# A minibinder against an HdeA/HdeB family protein

The binder covered a mostly helical surface of its target, an HdeA/HdeB family protein from the Rhizobium/Agrobacterium group, where hydrophobic patches lay among acidic side chains.

Target sequence: MSGNFRNTLSFTQRVATMAVGIFLIAGNLEPAFAIDMESRALWAASAMAEADYHRSNPCKQWKVDEQAVKKVIAWSGRTLEELRASEDYKSQRDAIAGVARQYGADMTCDANGATFDVDEHDYGVLRHSGW

Starting binder, 79 residues: MKKTISIGELRARMYEVADDRETIDAVLAEFEDDDEVEGDDAYRLAKLAGRNVFLASGTPKAMSEERALSLLAAQVRRQ

Here is the predicted structure of the unmutated complex.
Amino acid sequence: MSGNFRNTLSFTQRVATMAVGIFLIAGNLEPAFAIDMESRALWAASAMAEADYHRSNPCKQWKVDEQAVKKVIAWSGRTLEELRASEDYKSQRDAIAGVARQYGADMTCDANGATFDVDEHDYGVLRHSGW
Amino acid sequence: MKKTISIGELRARMYEVADDRETIDAVLAEFEDDDEVEGDDAYRLAKLAGRNVFLASGTPKAMSEERALSLLAAQVRRQ
């Protein structure tokens, strides 16, 4: 085992550190998003469209995290029914379908999962699956 | 084999799909345009830019731009 502790981080560790730092900064520097219920509803509606897509079109690397889904719905201040009926949901459902039509299932899995990854975003709904 | 993309090229591609250049530049601020990054690192930067573009305004346009940046992230990872 290496006995040295390095202050110089690898690029991957620097990017991961930035993501963690932005996570903390986002909580402090995004008051309009965090307070604005319209922005929460937009995110939540989009997240529901992602979750619904991945339930109907399973990807090897992603699993819908149903506990995270419940958290996002609660945070939005809306019901699931309201979110699914929204124009934001329909717009995101159609955007996902467009990516799938143009680029195929594998690209859609990578792109969609990245947008709402629970490990990368505060109110994600997809978790990496080892299966 | 490790395929790379320069930060300058990555910035240019991000600019093509999102209007919030200030947010994109902030994500890339620790790099020089001539720096080269591997696909997995380019992926993480494009995802971060997309997240921050949406969080800056929270509008439907910004959500669309986040999706476009996430698609770019997947594309640069696979090149």

The binder's helices 3 and 4 made most of the contacts, reaching from target L42 and W43, past E50, to D106, M107 and D110. All structures and outcomes came from computational prediction, with nothing measured in a lab. Each design applied edits to the current lead, the best binder so far, and only improvements were carried forward.

## Helix 4 and the margins of the interface

R78N replaced an arginine that formed a salt bridge with target D110, hydrogen-bonded to the D106 backbone and rested on M107. The variant was predicted to perform on par with the starting binder, which remained the current lead. In a shifted pose, binder N78 and Y43 hydrogen-bonded to target D110, perhaps offsetting the lost charge pair.

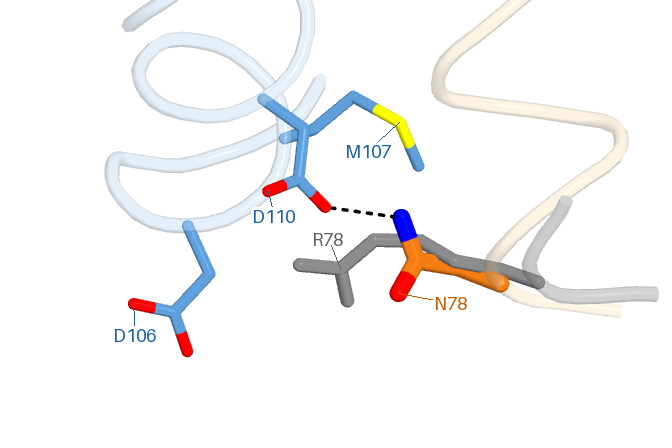
R78N, with the old side chain gray, the new one orange, and target D106, M107 and D110 blue. Each close-up shows one of several predicted models, with close polar atoms joined by dashes; the description keeps to bonds found in a majority of the models.

F31E, D41P and L71V came together; of the original residues, only L71 held a steady contact, with target Y103. Compared with the current lead, this binder showed a large loss of predicted affinity. It could not be placed reliably. Proline may have disturbed helix 3, although no edit was isolated.

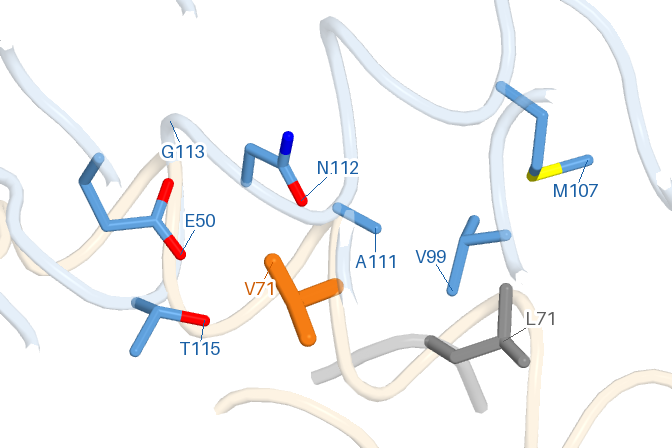
L71V overlaid on the earlier pose, near target V99, M107 and A111.

D41W and L55Y changed residues without stable partners, while A74N enlarged an alanine lying against target D110 and A111. The prediction was a much poorer binder than the current lead. No dependable pose emerged, so crowding at binder position 74 was only one possibility.

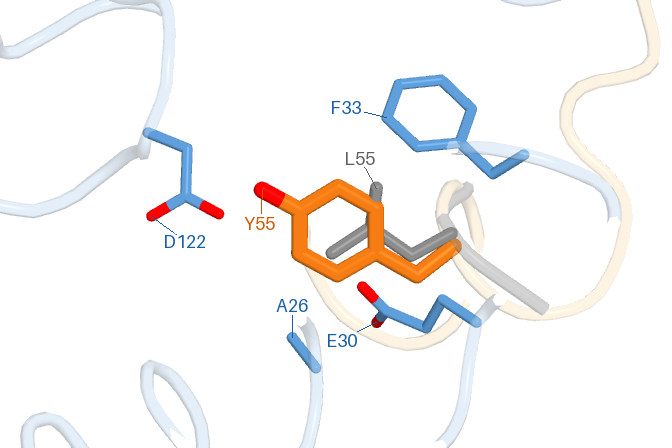
L55Y overlaid on the earlier pose, near target A26, E30 and F33.

G39L in helix 3 and Q79L at the C-terminus replaced residues with no lasting target contact. Together they strongly favored binding in the model, and both entered the current lead. The pose shifted, but neither leucine engaged the target, so their contacts did not explain the gain. Leucine suits a helix better than glycine and may have steadied helix 3.

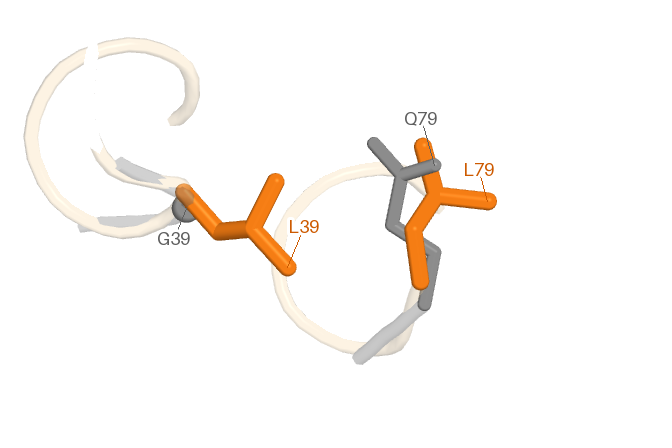
G39L and Q79L, with the old binder overlaid on the new pose and no target residue near enough to draw.

## Where helices 3 and 4 met the target

Y43L removed a ring touching target A114, and L55I altered a residue grazing target A32 and I35. With them, R67Q replaced an arginine that paired with target E50, hydrogen-bonded to Q92 and lay along I96. The variant lost much of its predicted affinity. Its placement was uncertain, but neutral glutamine cannot form a salt bridge, a plausible cost.

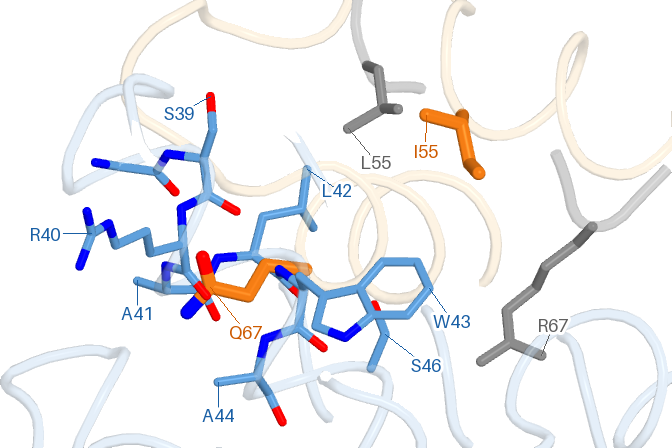
R67Q and L55I overlaid on the earlier pose, with target L42, W43 and S46.

S57Y put a large ring where serine had brushed target S39. In the model, this sequence bound far more loosely. The pose moved: the tyrosine grazed target A32, binder F54 traded target L42 for F33, and binder K47 lost its salt bridge to target E120. The ring probably did not fit the earlier arrangement.

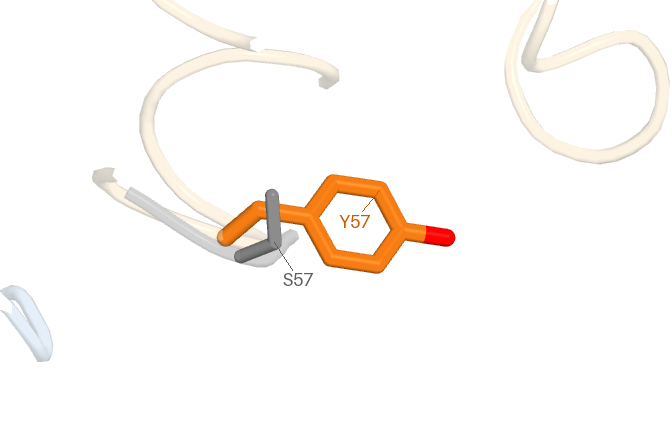
S57Y, with the old binder overlaid on the new pose and no target residue within drawing range.

F54M removed a ring seated on target L42 and W43, while R78N again replaced the partner of target M107 and D110. The design was predicted to perform far worse than the current lead and had no trustworthy pose. Because R78N had been tolerated alone, albeit in the starting binder, losing the flat aromatic surface was the likelier cause.

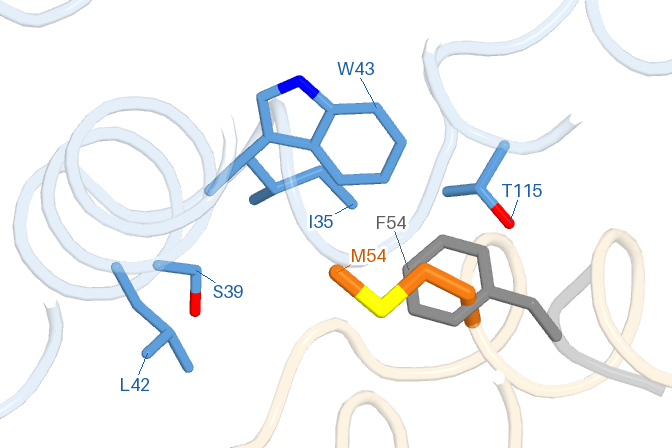
F54M beside target S39, L42 and W43.

Y43W, R67N and A74W changed the residues facing target A114, the E50 region, and D110 and A111, respectively. Computed affinity fell far below that of the current lead. The binding geometry was unresolved; asparagine may have been too short, or either tryptophan too bulky.

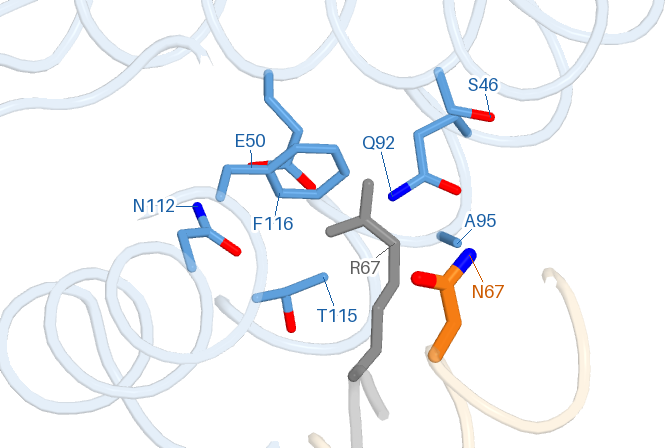
R67N among target S46, E50 and Q92.

K47R replaced a lysine that touched target A114 and paired with E120, while K61E reversed a charge with no steady partner. The model indicated a much poorer binder. R47 hydrogen-bonded to target N112 in place of that salt bridge, and binder F54 left target L42. Preserving charge may not have preserved geometry, though K61E could also have contributed.

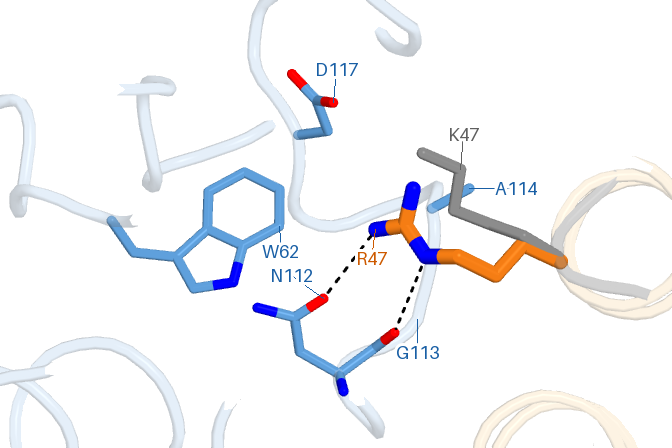
K47R near target N112, A114 and D117, with the old binder overlaid on the new pose.

Y43V shortened the residue on target A114, and P60K replaced a proline on target L42. The pair strongly disfavored predicted binding. Binder K60 gained a salt bridge to target D88, but V43 made no stable contact, and other binder residues met target R14, M18 and I22. The new charge pair apparently could not repay the lost packing.

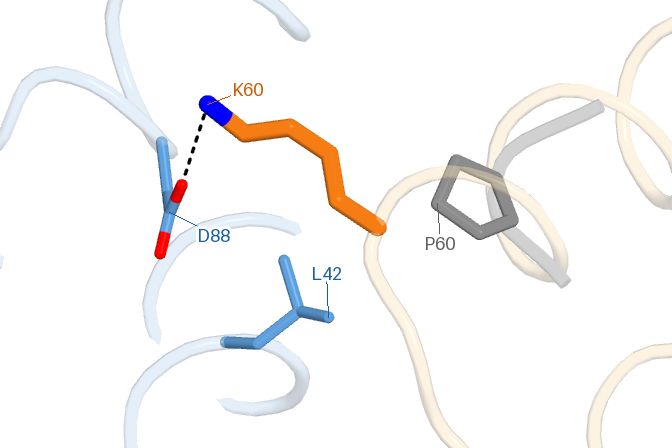
P60K with target L42 and D88.

A29S and L55E changed residues with little or no target contact, while R51Y replaced an arginine that hydrogen-bonded to the target's E120 backbone and leaned on H121. Predicted affinity dropped sharply. No reliable pose was found, but removing a positive charge and adding a negative one may have suited this acidic surface poorly.

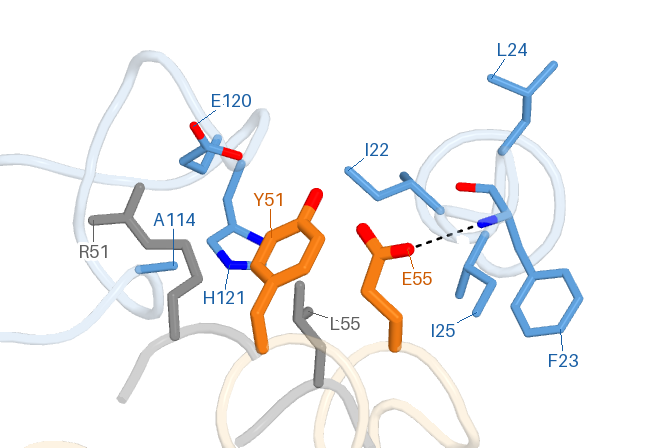
R51Y and L55E with target I22, I25, E120 and H121.

## The connecting loop and its flanking helices

G58H replaced the loop glycine whose backbone hydrogen-bonded to target S39. The sequence was modelled to bind far more loosely. In the shifted pose that bond was gone, the histidine lay on target F33, and binder K47 lost its pairing with target E120. The turn may need backbone angles that glycine adopts most easily.

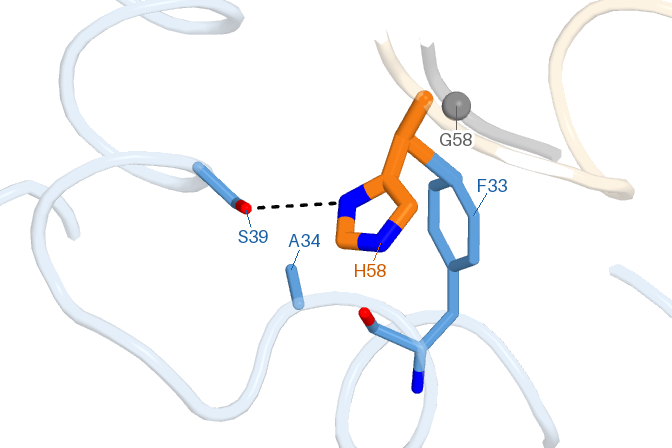
G58H beside target F33, A34 and S39.

R51L removed the arginine at target E120 and H121, and S70F replaced a serine hydrogen-bonded to target T115. This variant performed far worse than the current lead in the prediction, with no settled placement. Neither new side chain can hydrogen-bond, and phenylalanine may also have crowded the interface.

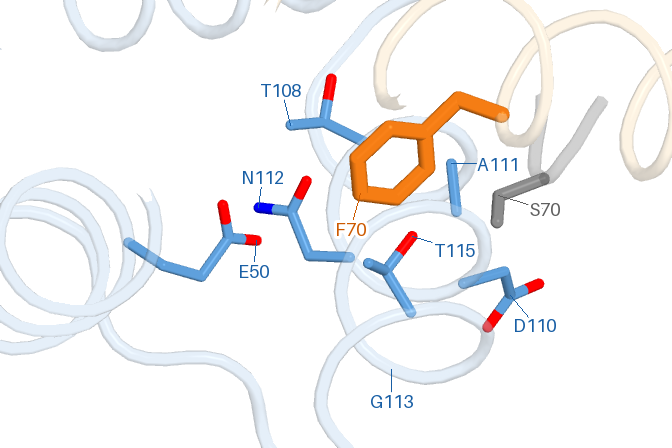
S70F overlaid on the earlier pose, near target A111, N112 and T115.

N52H changed a residue without a steady partner, R67I the arginine at target E50 and Q92, and A74S the alanine against target D110 and A111. The binder showed a large computed loss of affinity. Its contacts could not be assigned, but isoleucine's inability to replace arginine's polar bonds was a likely factor.

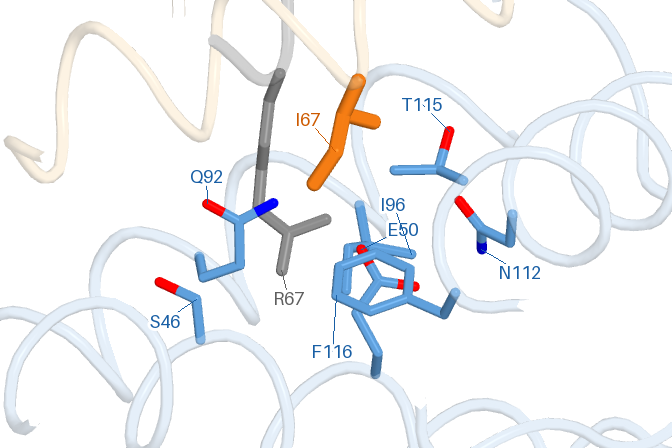
R67I among target E50, Q92 and I96.

G58N altered the glycine bonded to target S39, and A74I enlarged the alanine on target D110 and A111. This was expected to be a far poorer binder than the current lead. The pose shifted, and the isoleucine also reached target M107, but the loop's hydrogen bond vanished and binder M63 left target L42. As with G58H, losing glycine may have distorted the turn.

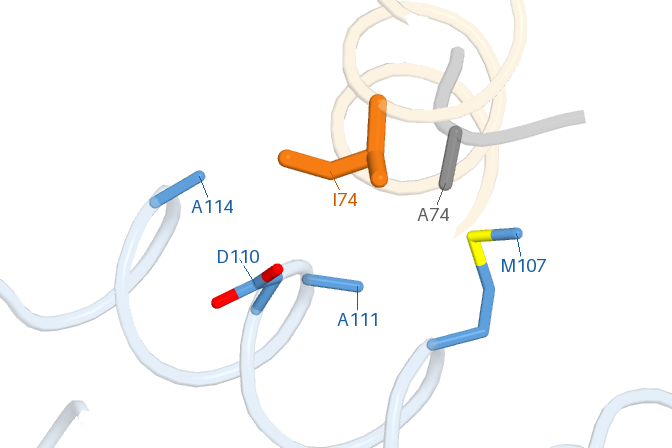
A74I against target M107, D110 and A111.

## The target's acidic side chains and aromatic patch

R44E reversed the charge of a helix 3 residue with no stable target contact. The edit favored predicted binding and joined the current lead. Binder E44 sat near target E120, where like charges should repel, so the contacts did not explain the improvement.

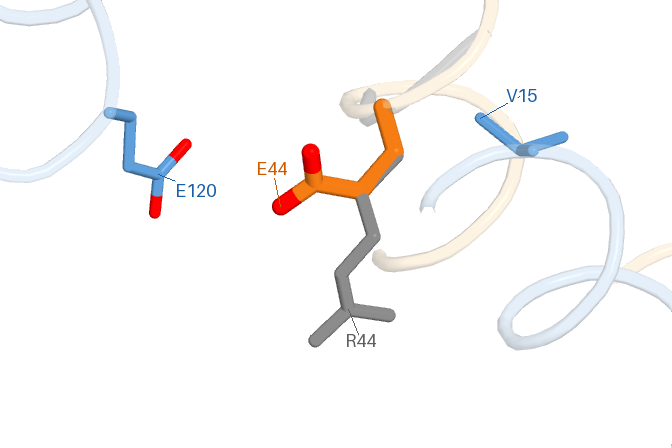
R44E near target V15 and E120, with the old binder overlaid on the new pose.

D41E and N52A changed residues lacking steady partners, while R78Y replaced the arginine at target D106, M107 and D110. The variant lost predicted affinity. Binder E41 touched target F11, and the tyrosine kept target M107 and hydrogen-bonded to D110. The missing salt bridge might have mattered, but R78N had given it up without penalty, leaving the cause unclear.

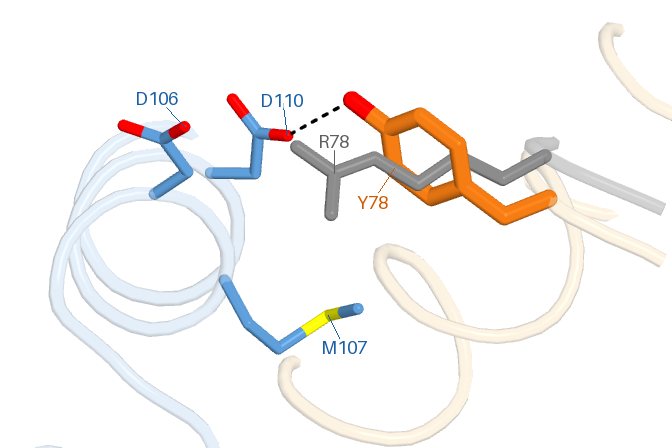
R78Y beside target D106, M107 and D110.

T59S and P60R changed residues that grazed and rested on target L42, respectively, and E66W replaced a glutamate against target W43 and T115. The sequence bound more tightly in the model and became the current lead. In a shifted pose, binder R60 kept target L42 while pairing with D88, binder W66 added target F116, and binder K47 gained a salt bridge to target D117. Aromatic packing and charge pairing may both have helped; neither was isolated.

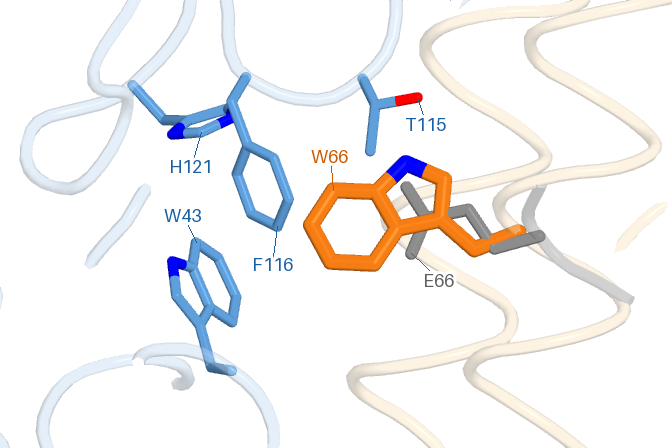
E66W among target W43, T115 and F116.

R67T, L71V and R78H shortened side chains that engaged, in turn, the target's E50 region, its Y103, M107 and A111 patch, and its D106 and D110 pair. The variant was predicted to perform far worse than the current lead. The pose moved, the arginines' salt bridges disappeared, and the valine touched target V99 and Y103. The remaining hydrogen bonds to target Q92 and D110 probably could not offset the combined losses.

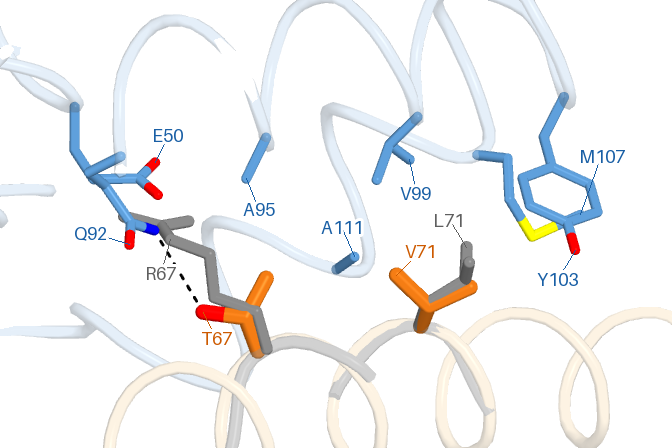
R67T and L71V with target E50, Q92, V99 and Y103.

## What the target wants from a binder

The best design carried G39L, R44E, T59S, P60R, E66W and Q79L. It was predicted to bind far better than the start, with a confidently modelled interface.

Final sequence: MKKTISIGELRARMYEVADDRETIDAVLAEFEDDDEVELDDAYELAKLAGRNVFLASGSRKAMSEWRALSLLAAQVRRL

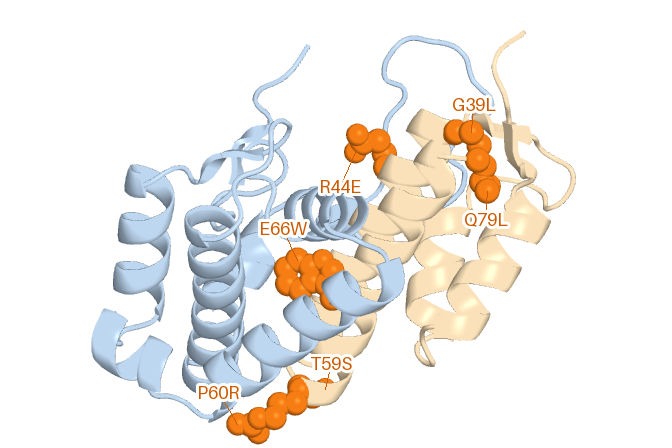
The whole final complex, with the target pale blue, the binder pale orange and side chains changed from the start as orange spheres.

The predictions favored long, positive binder side chains facing target acids: K47 at D117 and E120, R60 at D88, R67 at E50, and the more replaceable R78 at D106 and D110. Placement seemed to matter more than overall charge, since R44E helped. Between these pairs, they favored hydrophobic packing, with binder F54, M63 and W66 around target L42 and W43, binder Y43 on target A114, and binder L71 on target Y103 and M107. Binder R51, G58 and S70 supplied further hydrogen bonds.

The predictions also favored small residues where the chains came close. They argued most directly against bulk at binder positions 57 and 58. On the weaker evidence of combined edits, they argued against enlarging S70 or A74, removing the F54 ring, or shortening R67.